# Side-chain swaps in a minibinder against a bacterial dehydrogenase

The surface this binder covered was a patchwork of loops and helices, with charged side chains set among stretches of exposed backbone and a few greasy spots. It belongs to 2,3-dihydroxy-2,3-dihydro-p-cumate dehydrogenase from Pseudomonadota.

The target sequence: MAAIFAGQTALVTGAATGIGRATALALATEGARVWINHRGQHQLAERVVEQITANGGDACAIEADVSDPAAVAAMFETIEAHGPLELLVNNAGVILEKPFLETSEADWTMVLGVDLAGVYRCCRHALAQMQPRRSGAIVNVSSDLGFLGREQYVAYCTAKAGVIGLTRSLAREFAADGIRINGVAPGPIATTMVSAEHMSDEWMAKELAIPMARLGTPEEVAAAIVFLLSPQASYFTGQLLGPNGGSWMGA

The starting minibinder, 65 residues long: GRKKYTVDEILEIFGEQNMPAEENEDGKVIVRVSENISPELLERIKKLAEDQPDYEIVFIPEDEE

This is the structural model for those sequences.
């Protein structure tokens, strides 16, 4: 297996755990130099870097809250000083479960600031350097809930639906520059350690009410992301893939 | 359950819940909690912390940064 991403640098936001970590590991296995973005999870991010470097890969941790424009600008400045960014995965996100009439303006701003505006900012910085090079690929992590909606998740679902529109618009605008922009819409994904033990039976029954009747793994989502970033996806742009166990079925 | 976790495992659990957490120099795990956390999730995380006798877990308010 030739190293698919040899000589390419990737940024994965929210890469200290879950889907982001699995994606960072998969990219490094395929030869990418990977920037491990996190917010306040220094020890977990360094653990990902250590795992990558122990296997002969190359990675660096970098702290930035994607909802903070200055932090994002500084992160991209640092990355640019070390070489061109070819691959971007926008995975950082927060979830809010709260009745809509109890969701404050601050709640709304916080969720949209991370889950939507953060994607916008990272795309803006990445595309500013990818466009002149006529090279790059982006995958945005949305959610099946961006298509389906869910009671008490209005801010989250709004942000994830917005990511779908952002992905489609950017794909159309930058296709002529040889840049592909796609997304994934994951369904319910298992946490590594404790998801079933620390969630109500009622909550778990809701998550499992999908055709495959199981949680997916972070690695199953990462596989879709890696494919969309790879040359094998050369005719994919503006598309959302659904590693979701059948929770949402769309084109 | 009364599962016991290493510090690294407990950090991963909190990270999966989008709670910034780190082990400090005293061996305590400091967890920053958003006021936006659901009360049900917060109660479960606190109960999980009570089941970890080998180290102390301290919950503090998340900064507004």
């Amino acid at each position: 297996m030739a190293a698919i991403f040899a000589g390419q640098t990737a940024l994965v936001t929210g890469a200290a755990t879950g889907i982001g970590r699995a994606t960072a590991l998969a990219l490094a296995t395929e030869g990418a130099r990977v920037w491990i973005n996190h917010r306040g999870q220094h020890q977990l991010a360094e653990r990902v870097v250590e795992q990558i470097t122990a296997n002969g890969g190359d990675a660096c941790a970098i702290e930035a809250d994607v909802s903070d424009p200055a932090a994002v600008a500084a992160m991209f400045e640092t990355i640019e000083a070390h070489g061109p960014l070819e691959l971007l995965v926008n995975n950082a996100g927060v979830i809010l479960e709260k009745p809509f009439l109890e969701t404050s303006e601050a709640d709304w701003t916080m969720v949209l600031g991370v889950d939507l505006a953060g994607v916008y900012r990272c795309c803006r910085h990445a595309l500013a350097q990818m466009q002149p090079r006529r090279s790059g690929a982006i995958v945005n992590v949305s959610s099946d809930l961006g298509f389906l909606g869910r009671e008490q998740y209005v801010a989250y679902c709004t942000a994830k639906a917005g990511v779908i529109g952002l992905t489609r618009s950017l794909a159309r605008e930058f296709a002529a520059d040889g840049i592909r922009i796609n997304g994934v819409a994951p369904g319910p994904i298992a946490t590594t350690m404790v998801s079933a033990e620390h969630m109500s039976d009622e909550w778990m029954a809701k998550e499992l009410a999908i055709p495959m009747a199981r949680l997916g793994t972070p690695e199953e989502v990462a596989a879709a992301i890696v494919f969309l970033l790879s040359p094998q996806a050369s005719y994919f742009t503006g598309q959302l893939l659904g590693p979701n166990g059948g929770s949402w079925m769309g084109a | 359950g009364r599962k016991k976790y290493t510090v690294d495992e407990i950090l991963e659990i909190f990270g999966e819940q989008n709670m910034p957490a780190e082990e400090n120099e005293d061996g305590k795990v400091i967890v920053r909690v958003s006021e936006n956390i659901s009360p049900e999730l917060l109660e479960r995380i606190k109960k999980l912390a009570e089941d970890q006798p080998d180290y102390e877990i301290v919950f503090i308010p998340e900064d507004e940064e």

Each mutant was built on the best design so far and compared with it. All structures and shifts in binding came from computation, not experiment.

## P20W/N36Y

The first mutant changed two binder loop residues. Pro20 rested against the target's Gly40, while Asn36 only grazed the target's Lys98 and Asp107.

In the prediction, P20W/N36Y rendered the binder far less sticky, and the starting design stayed. The mutant had no reliable placement on the target. Tryptophan may have been too bulky for proline's spot, but the two swaps could not be judged separately.

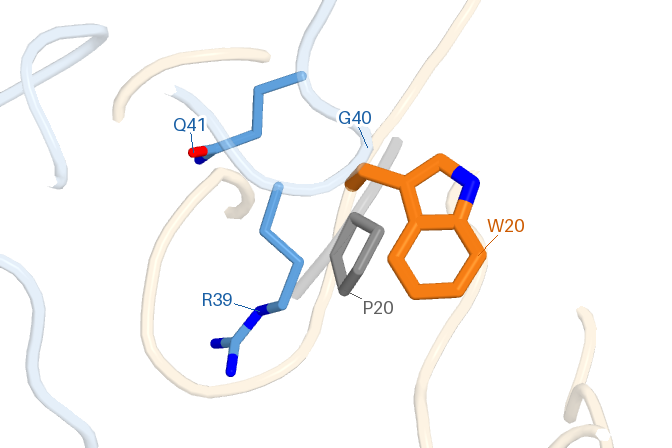
P20W beside the target's Arg39, Gly40 and Gln41, with the old side chain in gray, the new one in orange and target residues in blue. In every panel, a dashed line is a polar contact in that particular model; the discussion ignores those that don't recur across predictions.

## E16Q

Glu16, in the binder's first helix, lay against the target's Thr191 and hydrogen-bonded to the backbone of neighboring Thr192.

Taken alone, E16Q was predicted to bind less tightly than the best design so far, and it was dropped. Its contacts were uncertain. Glutamine has nearly the shape of glutamate but no charge, suggesting that this stretch of target backbone preferred a charged hydrogen-bond acceptor.

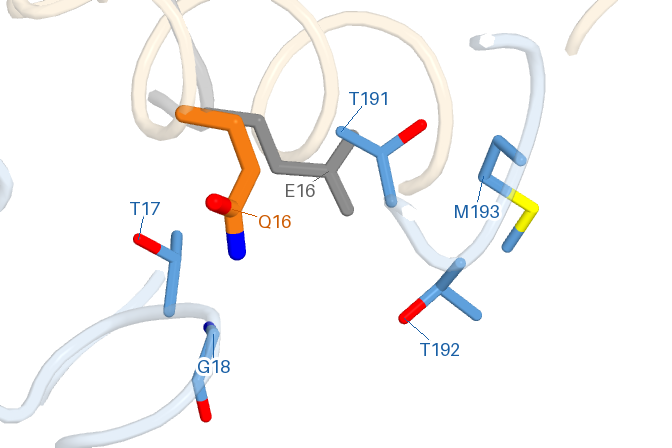
E16Q laid onto the earlier design's pose, near the target's Thr17, Gly18, Thr191, Thr192 and Met193.

## R2P

Arg2 sat in the binder's opening loop and made no lasting contact with the target.

With R2P, modelled engagement remained about steady, and the swap was not adopted. Proline made no lasting contact either, which probably explains why losing a charge and stiffening the backbone mattered so little.

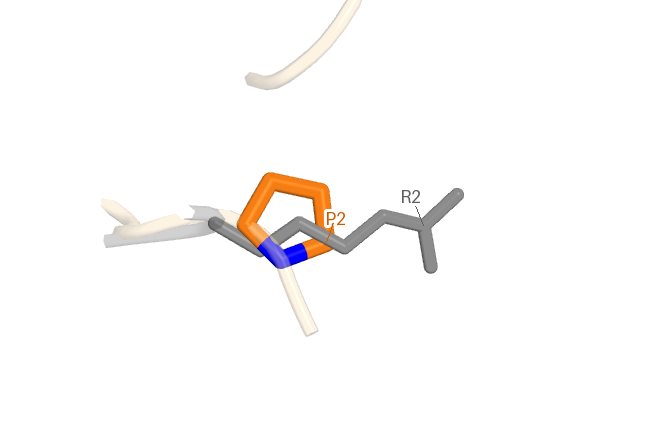
R2P, with no target residue close enough to be drawn.

## E22Y/E23N

These swaps fell in the binder's first strand. Glu22 leaned on the target's His42 and hydrogen-bonded to its backbone, while Glu23 used its own backbone to bond with the target's Gln43.

Predicted affinity diminished, so the starting design remained. No dependable bound structure emerged. Losing the bond to His42 is a plausible cause, though either swap could have been responsible.

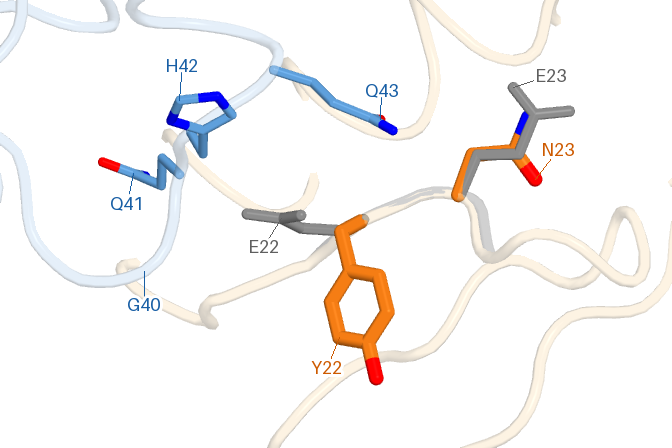
E22Y/E23N alongside the target's Gly40, Gln41, His42 and Gln43.

## E23I/E62D

Here the binder's Glu23, with its backbone bond to the target's Gln43, became isoleucine. Glu62, a binder loop residue salt-bridged to the target's Arg39, became aspartate.

The pair made the binder far stickier in the model, and both swaps were carried forward. Both positions kept their contacts. Elsewhere, the binder's Tyr5 gained a hydrogen bond to the target backbone at Ala196, its Glu12 settled against the target's Leu44, and its Asn18 bonded to the target's Arg39. The bond from the binder's Gly15 backbone to the target's Gln41 was lost.

Isoleucine's branched side chain favors strands, and the shorter aspartate may have held the salt bridge in a better position. This mutant alone could not divide the credit.

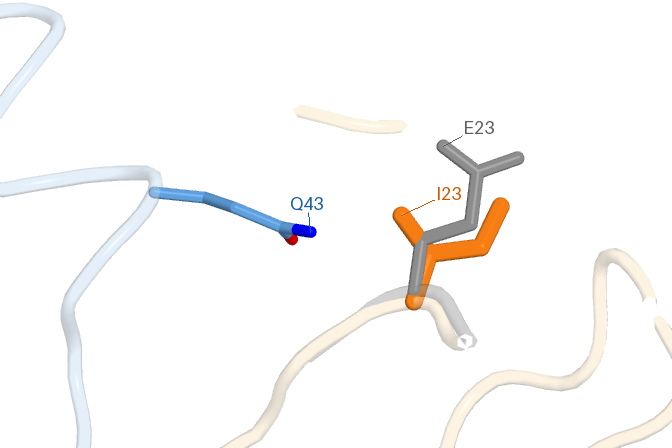
E23I next to the target's Gln43.

## E16A/P20R

The binder's Glu16 now touched the target's Thr191 and Thr192, hydrogen-bonding to the Thr192 side chain and to the target backbone at Thr192 and Met193. The binder's Pro20 nestled against the target's Arg39 and Gly40.

E16A/P20R was expected to bind far less tightly and was set aside. It could not be placed with confidence. Alanine cannot make glutamate's side-chain bonds, and an arginine near the target's Arg39 risks repulsion, so either swap might have hurt.

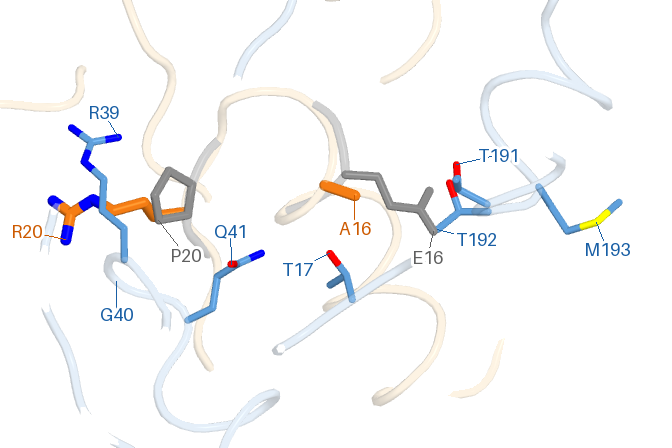
E16A/P20R with the target's Thr17, Arg39 to Gln41, and Thr191 to Met193.

## D62E

This swap returned the binder's Asp62, salt-bridged to the target's Arg39, to glutamate while leaving isoleucine at position 23.

Computed engagement faded, and Asp62 stayed. Glutamate still formed the bridge, so the contacts did not explain the loss. Aspartate was nonetheless the better residue in this setting.

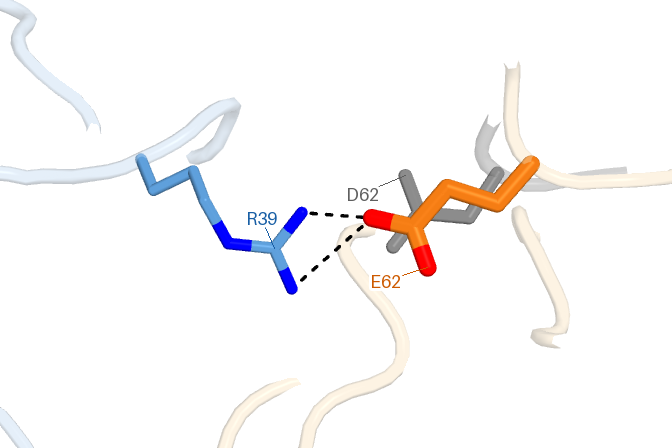
D62E beside the target's Arg39.

## E22I/N36F

The binder's Glu22 lay against the target's Gly40 and His42, bonding to the histidine's backbone and side chain. The binder's Asn36 rested on Asp107 and Met110 in a target helix.

Predicted affinity fell sharply, and neither swap was kept. Ile22 touched the target's Gln43 instead, while Phe36 met the target's Ala106, Asp107 and Met110. The whole binder shifted, and its Tyr5 lost hydrogen bonds to the target's Ala196 and His198. The greasier contacts apparently failed to repay the lost polar ones.

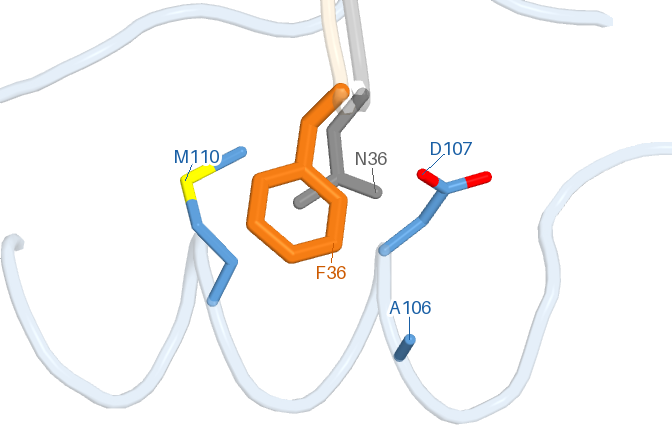
N36F with the target's Ala106, Asp107 and Met110.

## R2P/E40R

This mutant combined the proline in the binder's opening loop with a charge reversal in its second helix. Neither Arg2 nor Glu40 had a consistent partner on the target.

R2P/E40R rendered the binder stickier in the prediction and became the best design so far. Pro2 still had no partner, but Arg40 formed a salt bridge with the target's Glu97. The binder's Gly15 regained its bond to the target's Gln41, its Glu16 reached the target's Thr17, and its Asn36 bonded to the target's Asp107. Its Glu12 left the target's Leu44, and its Asn18 lost a bond to the target's Arg39.

Because R2P alone had been neutral in the starting design, E40R and its new charge pair were the likelier cause.

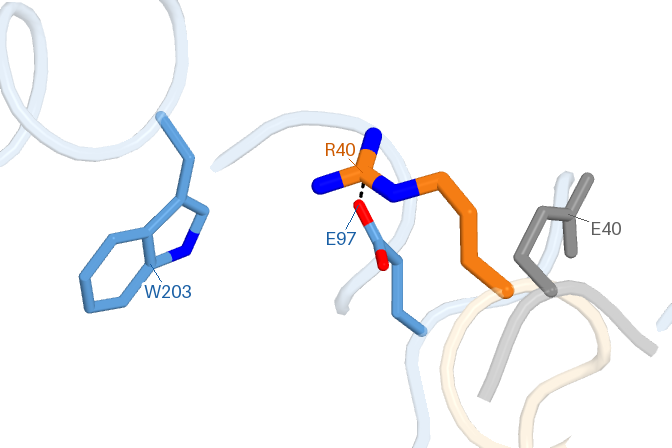
E40R with the target's Glu97 and Trp203.

## A21V

Ala21, in the binder's first strand, only brushed the target's Gly40.

On its own, A21V was predicted to bind more tightly, and it was carried forward. Val21 made a backbone-to-backbone hydrogen bond with Gly40. Nearby, the binder's Met19 backbone bonded to the target's Gln41, and the binder's Asn18 traded contact with the target's Val94 for a bond to the target backbone at Gly93. The binder's Glu22 gave up its bond to the target's His42 backbone and its contact with neighboring Gln43.

Valine favors an extended backbone more than alanine does, so it may have helped by aligning the strand with the target's loop.

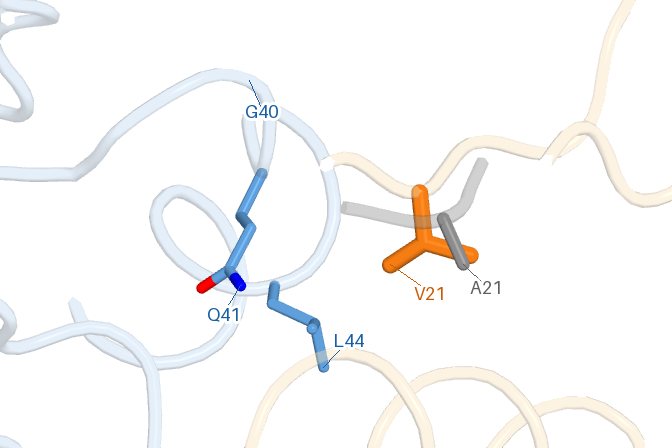
A21V near the target's Gly40, Gln41 and Leu44.

## G1Q

Gly1, at the very tip of the binder, made glancing contact with the target's Glu197.

Engagement was expected to hold about level with G1Q, so glycine stayed. Gln1 found no stable partner, although the binder's Lys3 came to rest on the target's His198. The tip seemed to contribute little.

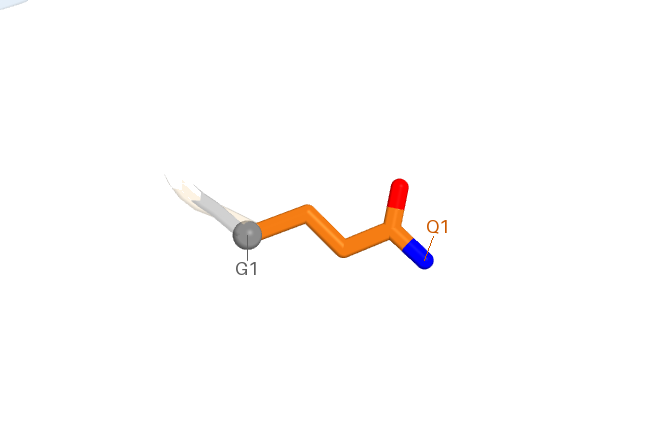
G1Q, with no target residue near enough to be shown.

## P20Q/S38K

Both swaps lay in binder loops. Pro20 sat against the target's Arg39 and Gly40, while Ser38 touched the target's Glu97 and hydrogen-bonded to its backbone.

Computed affinity was greatly diminished, and the mutant was discarded. Its position on the target was uncertain. Lysine near a glutamate sounds attractive, but its long side chain probably could not reproduce serine's close backbone bond. Losing the proline could equally have been to blame.

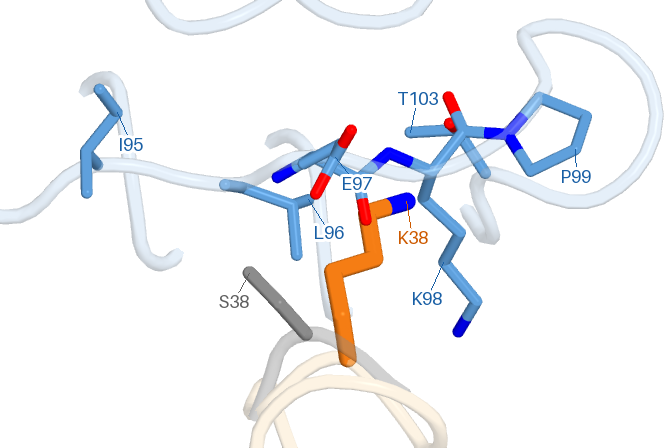
S38K laid onto the earlier design's pose, with the target's Ile95 to Pro99 and Thr103.

## N18E/P20E

The binder's Asn18 bonded through its backbone to the target's Arg39, and also reached the target backbone at Gly93. Pro20, in the same binder loop, still lay on the target's Arg39 and Gly40.

N18E/P20E left the binder far less sticky in the model and was not kept. No trustworthy pose emerged. Any attraction to the target's Arg39 was perhaps outweighed by losing asparagine's hydrogen-bond donor or proline's rigidity.

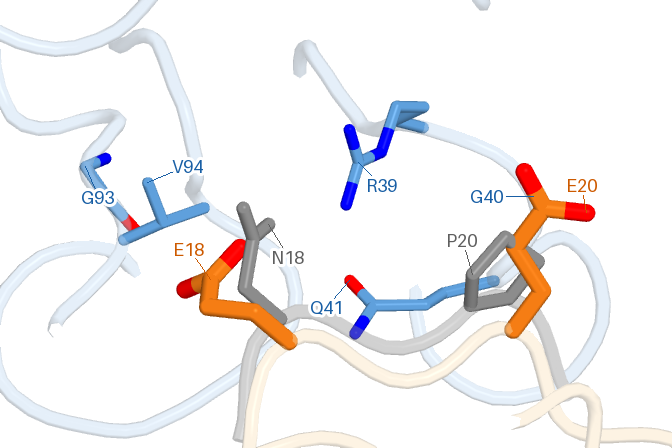
N18E/P20E with the target's Arg39, Gly40, Gln41, Gly93 and Val94.

## I23L/D62E

The binder's Ile23 made a backbone bond to the target's Gln43, and its Asp62 paired with the target's Arg39. Each was swapped for a close chemical relative.

This mutant was predicted to bind about as tightly as the best design so far, which stayed unchanged. Both contacts survived. Since D62E alone had hurt earlier, leucine may have compensated, or the intervening swaps may have made acid length less important. The contacts did not settle the question.

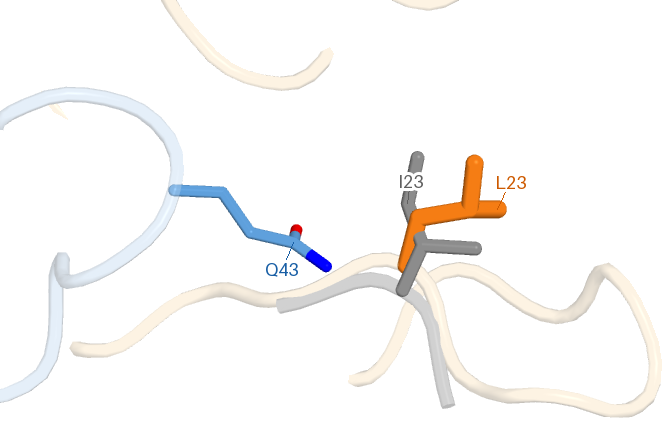
I23L beside the target's Gln43.

## N36D

The binder's loop residue Asn36 hydrogen-bonded to the target's Asp107 and lay against both it and the target's Met110.

Modelled engagement dropped steeply with N36D, so asparagine stayed. Asp36 put a negative charge close to the target's Asp107. The binder's Ser38 lost its hold on the target's Glu97, and its Asn18 slipped from the target's Gly93 back to Val94. Replacing a hydrogen-bond donor with a repelling charge probably unsettled the loop.

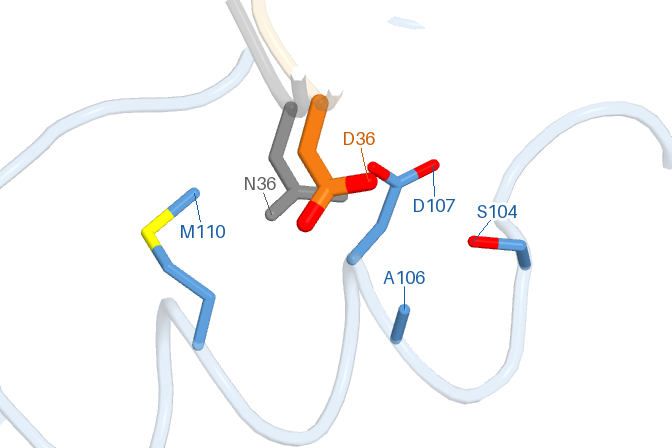
N36D with the target's Ser104, Ala106, Asp107 and Met110.

## R2P/A21V/E23I/E40R/E62D

The best design overall carried these five swaps. It was predicted to bind far better than the start, with a confidently modelled interface.

Its sequence: GPKKYTVDEILEIFGEQNMPVEINEDGKVIVRVSENISPRLLERIKKLAEDQPDYEIVFIPDDEE

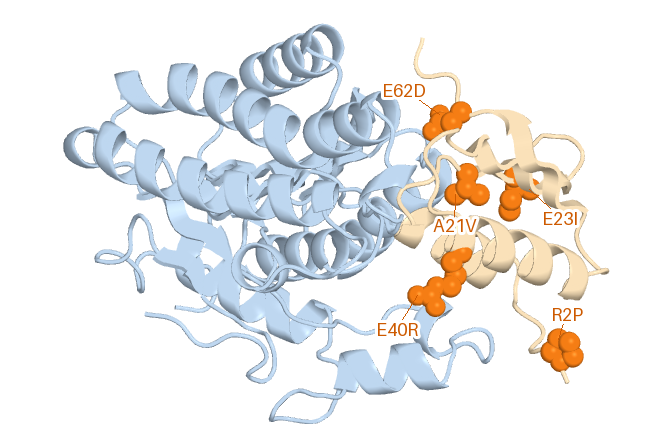
The final complex, with the target in pale blue, the binder in pale orange and the side chains that differ from the start as orange spheres.

## What this target wants from a binder

Along the target's Arg39 to Gln43, the predictions favored backbone hydrogen bonds from a binder loop and strand, with valine at position 21 and isoleucine, or possibly leucine, at 23. They also favored keeping the binder's Asn18, Pro20, Glu22 and Ser38, although these were only changed in double swaps. Every mutant lacking Pro20 fared far worse.

Around that stretch, the favored binder had a charged acceptor, Glu16, at the target's Thr192, and a neutral amide, Asn36, at the target's Asp107. It offered Arg40 to the target's Glu97 and an acid at position 62, most safely aspartate, to the target's Arg39. Untested positions added further modelled contacts: the binder's Asp8 and Glu12 paired with the target's Arg47 and Arg21, its Leu11 covered the target's Leu44, and its Ile13 and Leu41 met the target's Met193.

The predictions argued against neutralizing binder position 16 or placing an acid at 36, and less directly against aromatic rings at 36. Swaps at the binder's first two positions made little difference by themselves.